# Reading a minibinder's interface, side chain by side chain

Our target was archaeal elongation factor 1-beta.

Target sequence: MAEVIITFKVMPDSPETDMEELEKTVKEKISKFAGKAEFKSNLEEIAFGLKAFNITFVMDENKGSTDSLESDITNLENVNSVEVTDIRRALG

Starting minibinder: SEARRLELIEMLIRAVIIYASLFEHHVRKRYRELKARRRRERGEPPDDDEEDEELYREGAMEFMRSDEHRRMLEDFLEYVRELIRELLQ

Here is the predicted structure of the unmutated complex.
């Protein structure tokens, strides 16, 4: 069984959102879901001072769908939406 | 140039779509809070299965009057104004 590499785009609900705190919270939720703490993330400028936060993580393919994780993050304080922007199999 | 003008128009459209999405998000957030409060006052458990048009409208009005919305609108309008200024050059 291979691992999958997944990228989320997290949109906050305000240009004033503390993106550092949001990133920390999202990483904690992903770590609990995936059982791993390896991440690659970046901030993306969107419009009128609003930034998005992209995060890439690895999980075991056997954990199935990320629908529940996406819901958990979307329900976070100050999150407008979560989008899965990339899914790849890790070979090896 | 024409390419730059098209880019500015696309940025403008994107900004409007995002603003509308944020607006709806904040209204729904206030709606959920109002609904939970009303149900608590009635001794009912929290229940978000039913839609209440009156409470939704109340949430929208509450958000539109808020300092949070005022700041968000100001940021949005400043961004749009700058894009339009560049388009008119």
């Amino acid at each position: 069984m291979a691992e999958v590499i997944i990228t989320f785009k997290v949109m906050p609900d305000s240009p004033e959102t503390d993106m550092e705190e949001l990133e920390k919270t999202v990483k904690e939720k992903i770590s609990k879901f995936a059982g791993k703490a390896e991440f690659k993330s970046n901030l993306e400028e969107i419009a009128f001072g609003l930034k998005a936060f992209n995060i890439t993580f690895v999980m075991d393919e056997n954990k199935g769908s990320t629908d529940s994780l996406e819901s958990d993050i979307t329900n976070l304080e100050n999150v407008n939406s979560v989008e899965v922007t990339d899914i790849r199999r890790a070979l090896g | 140039s024409e390419a730059r003008r098209l880019e500015l128009i696309e940025m403008l459209i994107r900004a409007v779509i995002i603003y509308a999405s944020l607006f709806e998000h904040h209204v729904r957030k206030r709606y959920r809070e109002l609904k939970a409060r009303r149900r608590r006052e009635r001794g009912e458990p929290p229940d978000d299965d039913e839609e209440d048009e009156e409470l939704y409208r109340e949430g929208a009005m509450e958000f539109m009057r808020s300092d949070e919305h005022r700041r968000m609108l100001e940021d949005f309008l400043e961004y749009v104004r700058e894009l339009i200024r560049e388009l008119l050059q």

Every structure and binding outcome here came from computational prediction, not from measurement.

## Helix 3 and a loop of the binder

We began with Y to V at position 79 of the binder. For this variant, predicted affinity declined sharply against the starting design, our current lead. Y79, on helix 3, had rested against the target's A47 and F48, and with valine the binder could not be placed reliably. The short, branched side chain probably could not cover the surface that the ring had reached.

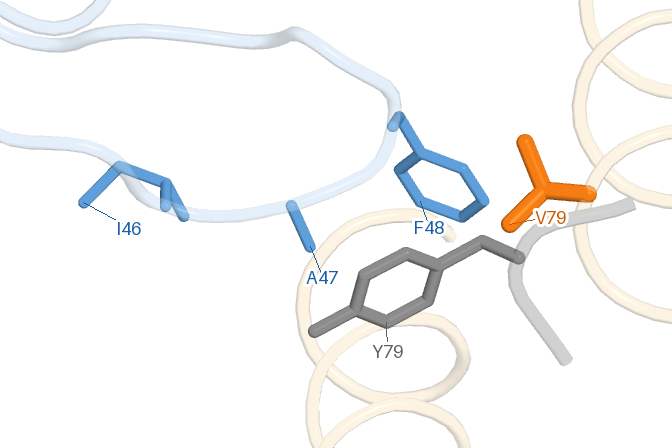
Y to V at position 79, with the old side chain gray, the new one orange, and target residues I46, A47 and F48 blue. Throughout, dashed lines are the polar contacts of just the one model drawn; a bond that most other predictions lack is treated as absent in the text.

For E to L at position 44, predicted binding was steady, and we kept the current lead. This binder loop position made no lasting contact with the target in either form, which likely explained why trading a charge for a hydrophobic group mattered so little.

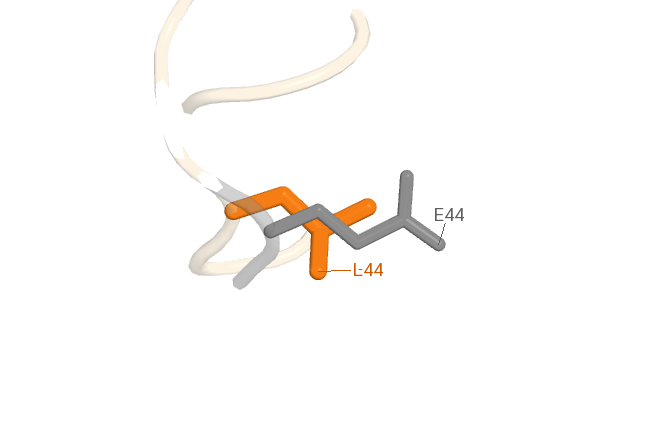
E to L at position 44, with no target residue near enough to draw.

## Helix 1 and the target's D13 and F48 loops

Next came R to L at position 14, flagged as a possible no-op for predicted affinity. The binder's R14 had sat near the target's K9, positive beside positive. Leucine removed that pairing but found no steady partner, while elsewhere the binder's D75 settled against the target's F48. Neither difference seemed to count for much, and the change was not kept.

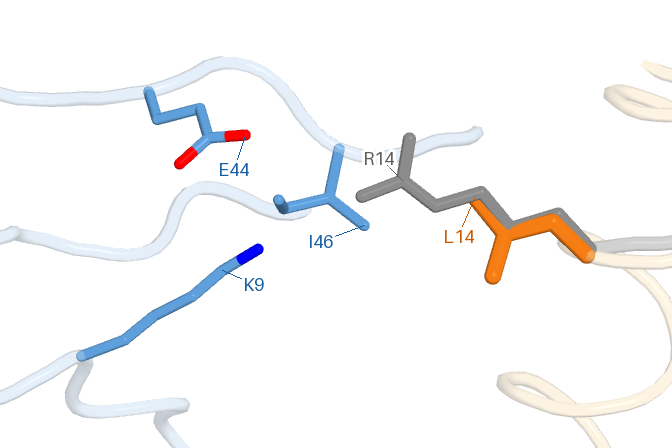
R to L at position 14, beside target residues K9, E44 and I46.

H to Y at position 26 was expected to weaken binding greatly. The binder's H26 had leaned on the target's D13 and hydrogen-bonded to its backbone. With tyrosine, no trustworthy complex emerged. Perhaps the longer ring carried its polar group too far out to make that bond.

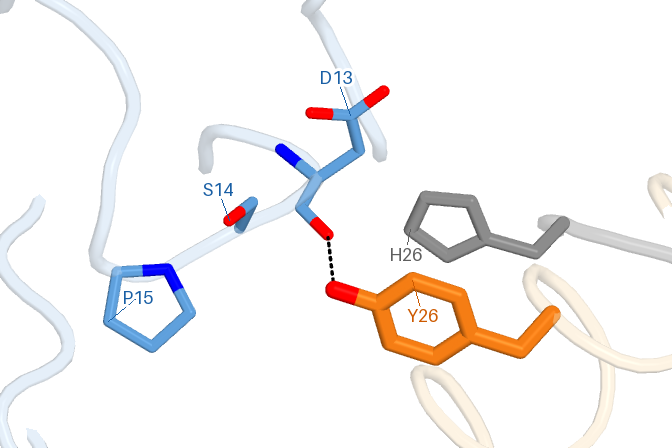
H to Y at position 26, beside target residues D13, S14 and P15.

One variant combined L to Y at position 22, H to F at position 25 and R to G at position 71, and its computed affinity fell steeply. Consider what those binder residues had been doing. L22 had nestled among the target's D13, F48, L50 and N80. H25 had touched the target's D13 and N80 and hydrogen-bonded to the backbone of its V79, while R71, on helix 3, had formed a salt bridge with the target's E16. The variant had no dependable binding mode. Crowding, a lost hydrogen bond or a lost charge pair could each have contributed.

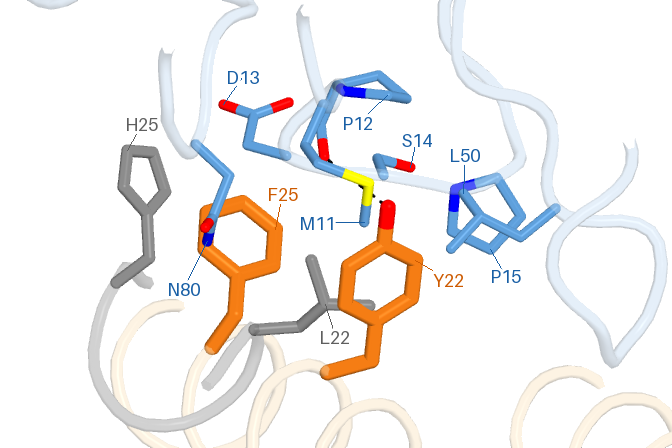
L to Y at position 22 and H to F at position 25, with target residues including D13, L50 and N80.

For L to M at position 22, Y to E at position 79 and R to A at position 85, modelled binding was far lower, and the binder's placement became uncertain. Its R85 had made no steady contact, so suspicion fell on the other changes. Flexible methionine may have fitted less snugly than leucine, and glutamate put a charge where a ring had covered the target's nonpolar A47 and F48. We could not separate these effects.

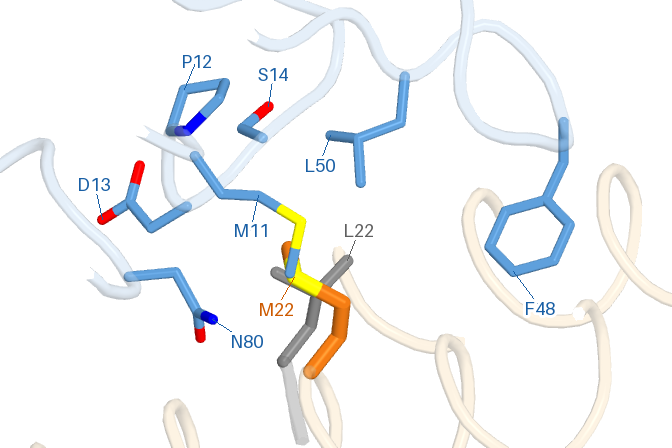
L to M at position 22, with target residues including D13, F48, L50 and N80.

Y to Q at position 19 drew a flag for a large predicted loss of affinity. The binder's Y19 had lain against the target's F48, and with glutamine there was no convincing bound arrangement. A flexible, polar amide was presumably a poor substitute for a broad aromatic face.

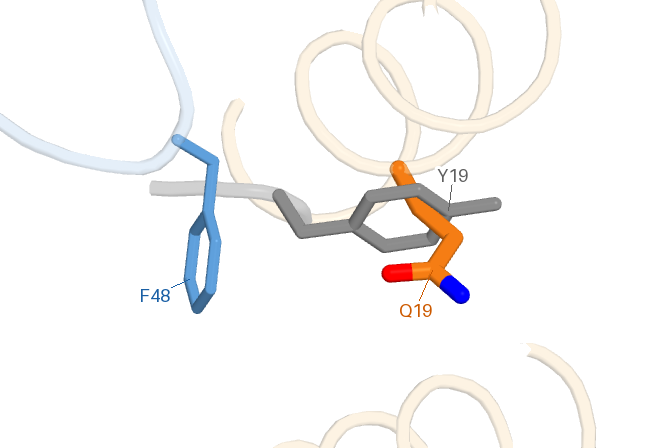
Y to Q at position 19, beside the target's F48.

Together, L to R at position 6, E to L at position 44 and E to A at position 74 were expected to leave binding as it was. These binder positions lay on helix 1, a loop and helix 3, and none engaged the target consistently before or after. Even a sizeable shift in charge apparently mattered little there. The starting design remained the current lead.

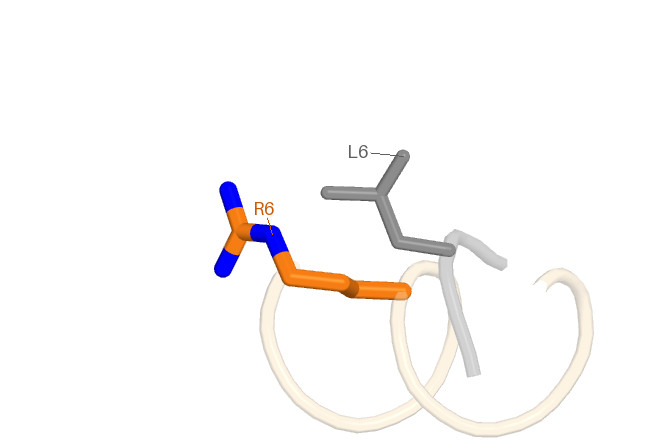
L to R at position 6, with no target residue within drawing range.

For the variant with R to I at position 14, A to Y at position 15 and L to Q at position 22, predicted affinity dropped heavily, and no reliable complex was found. The binder's small A15 had sat against the target's F48, where tyrosine may have lacked room. Glutamine, meanwhile, brought a polar group to the spot beside the target's F48 and L50. Losing the binder's R14 had been tolerated earlier, which made the other changes likelier causes, though neither was isolated.

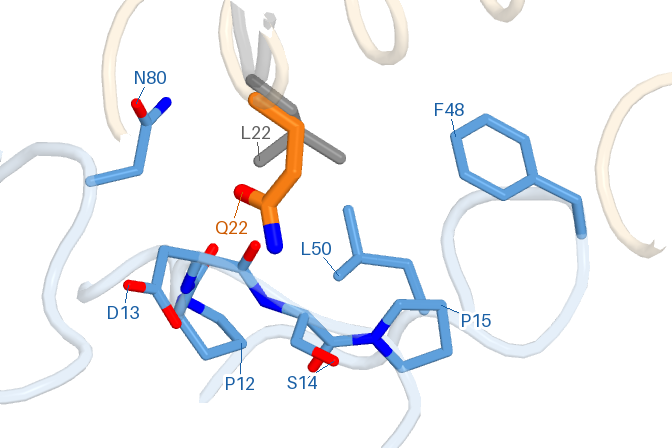
L to Q at position 22, laid onto the earlier design's pose, with target residues including D13, F48, L50 and N80.

For H to Q at position 26, predicted binding was higher, and this variant became the current lead. Glutamine kept the hydrogen bond to the backbone of the target's D13 and also bonded to its side chain. A flexible amide plausibly suited this polar loop better than either histidine or tyrosine. The rest of the interface shifted too: the binder's M72 met the target's P15 and its D75 met the target's F48, while its I18 lost touch with the target's I46.

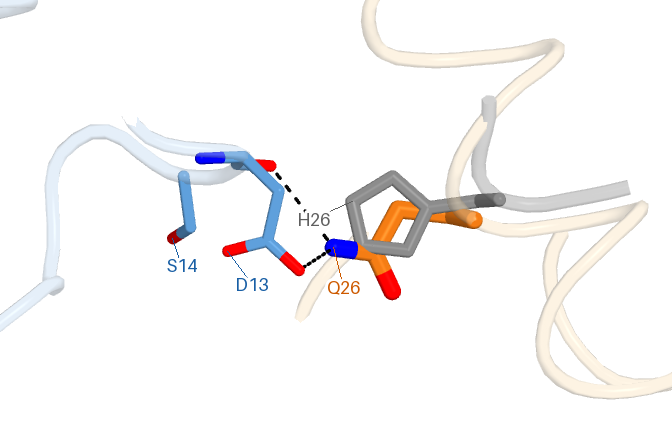
H to Q at position 26, beside target residues D13 and S14.

On that background, A to Q at position 15, I to L at position 18 and S to R at position 21 were flagged for a large loss in computed affinity. In the current lead, A15 had only grazed the target's A47 and F48, I18 had pressed against its F48, and S21 had hydrogen-bonded to its N80. The variant could not be positioned with confidence. Long side chains replacing small ones may have crowded this face of the helix, though leucine's different branching could also have mattered.

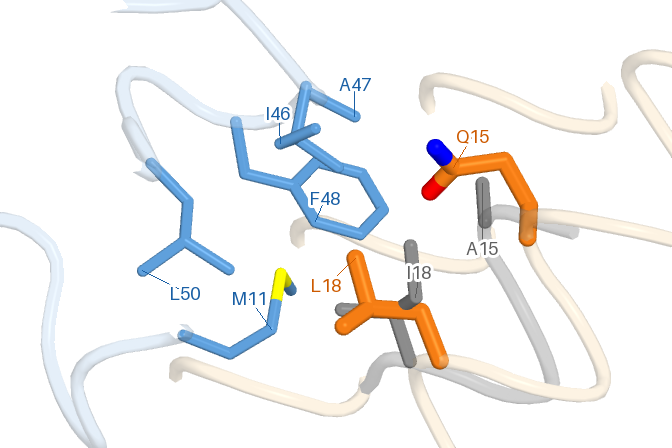
I to L at position 18 and A to Q at position 15, with target residues including I46, A47 and F48.

Y to F at position 19 was expected to leave binding about the same, and the current lead stood. Phenylalanine met the target's F48 as tyrosine had. Set beside the glutamine result, this suggested that the ring did the work and the hydroxyl was dispensable.

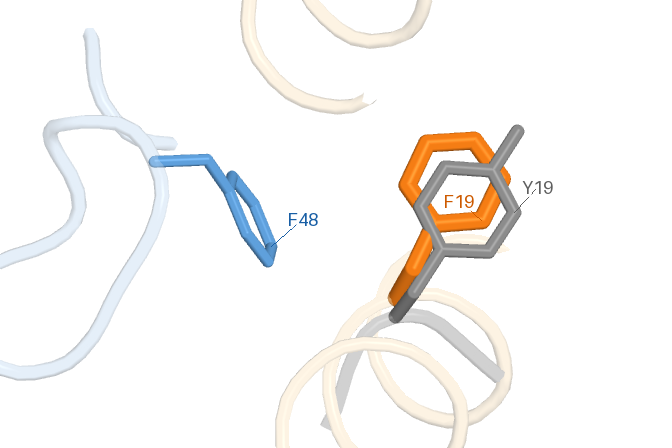
Y to F at position 19, beside the target's F48.

When Y to F at position 19 came with L to R at position 6 and E to D at position 50, predicted affinity held steady. The ring still lay on the target's F48, while binder positions 6 and 50 had no persistent contacts before or after. This variant was not carried forward.

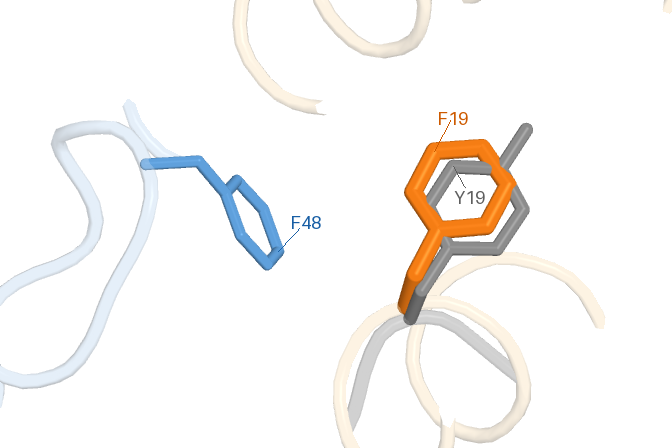
Y to F at position 19 in the combined variant, with the target's F48.

## Helix 3 and the target's loop around P15

For M to Y at position 72, modelled binding was much lower. The binder's M72 had touched the target's P15. Tyrosine kept that contact, reached the target's S14 and hydrogen-bonded to the backbone of its D13. These contacts did not explain the loss, a reminder that a busier interface need not be a more favorable one.

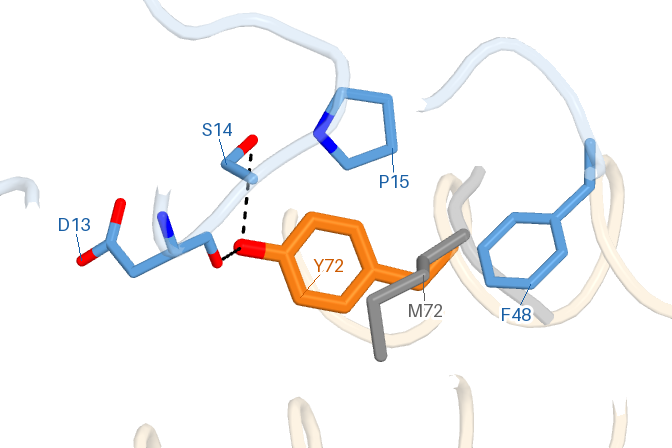
M to Y at position 72, beside target residues D13, S14, P15 and F48.

Y to F at position 19, Q to N at position 26 and D to R at position 75 together drew a flag for a predicted affinity gain, and all were carried into the current lead. The binder's F19 stayed on the target's F48. The shorter N26 kept the bond to the backbone of the target's D13 but gave up the bond to its side chain. Position 75 switched from the target's F48 to its P15, and the binder's M72 now also touched the target's S14. Replacing a negative charge with a long, positive side chain may have suited this acidic loop. Still, only the change at position 19 had been tried alone, with little effect, so no single change could take the credit.

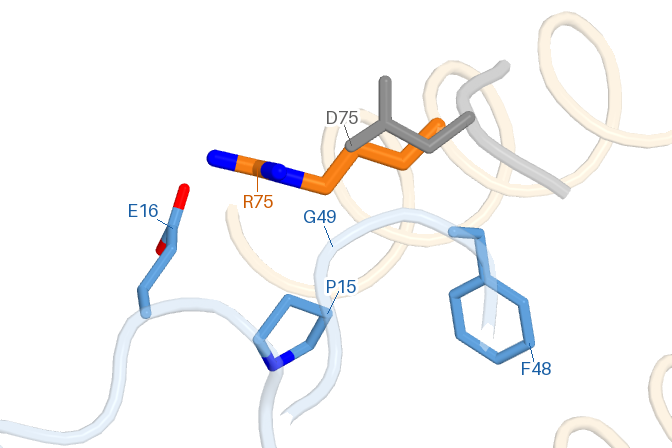
D to R at position 75, beside target residues P15, E16, F48 and G49.

H to I at position 25, M to R at position 72 and R to W at position 75 were expected to weaken binding severely, and we kept the current lead. The variant had no well-defined place on the target. Isoleucine could not supply histidine's hydrogen bond to the backbone of the target's V79. Arginine put a charge where methionine had met the target's S14 and P15, and tryptophan added rigid bulk nearby. Any of these could have been responsible.

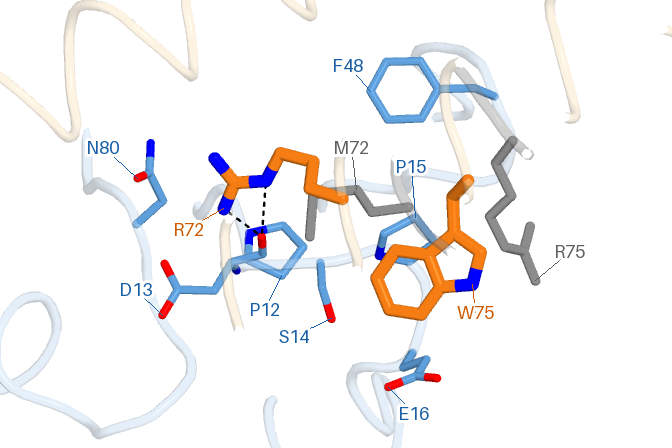
M to R at position 72 and R to W at position 75, with target residues including S14, P15 and E16.

## The whole interface

The best design carried Y to F at position 19, H to N at position 26 (by way of Q) and D to R at position 75. Its interface was modelled with confidence, and its predicted binding was far better than the starting design's.

Final sequence: SEARRLELIEMLIRAVIIFASLFEHNVRKRYRELKARRRRERGEPPDDDEEDEELYREGAMEFMRSDEHRRMLERFLEYVRELIRELLQ

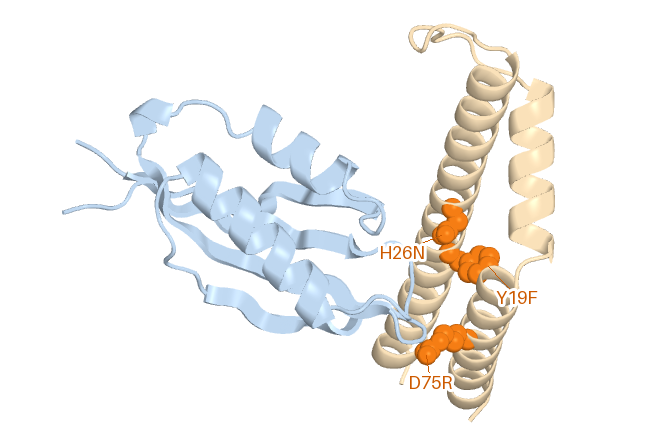
The final complex, with the target pale blue, the binder pale orange and side chains that differ from the start as orange spheres.

So what did this target want? Around its F48, the predictions favored a hydrophobic cradle built from the binder's small A15, aliphatic I18 and L22, and aromatic rings at positions 19, 76 and 79. The clearest evidence came at position 19, where Y or F served but Q did not, and at position 79, where V could not replace Y.

Along the target's loop from D13 to E16, they favored an amide at binder position 26 bonding to the backbone, and M over Y at position 72, with R75 alongside in the best combination. That design also retained salt bridges from its K29 and R71 to the target's D13 and E16, and hydrogen bonds from its S21 and H25 to the target's N80 and V79, although none of these was tested alone.

The predictions argued against shrinking the rings around the target's F48, making that cradle polar, or placing tyrosine at binder positions 26 or 72. Changes away from the interface brought no predicted gain.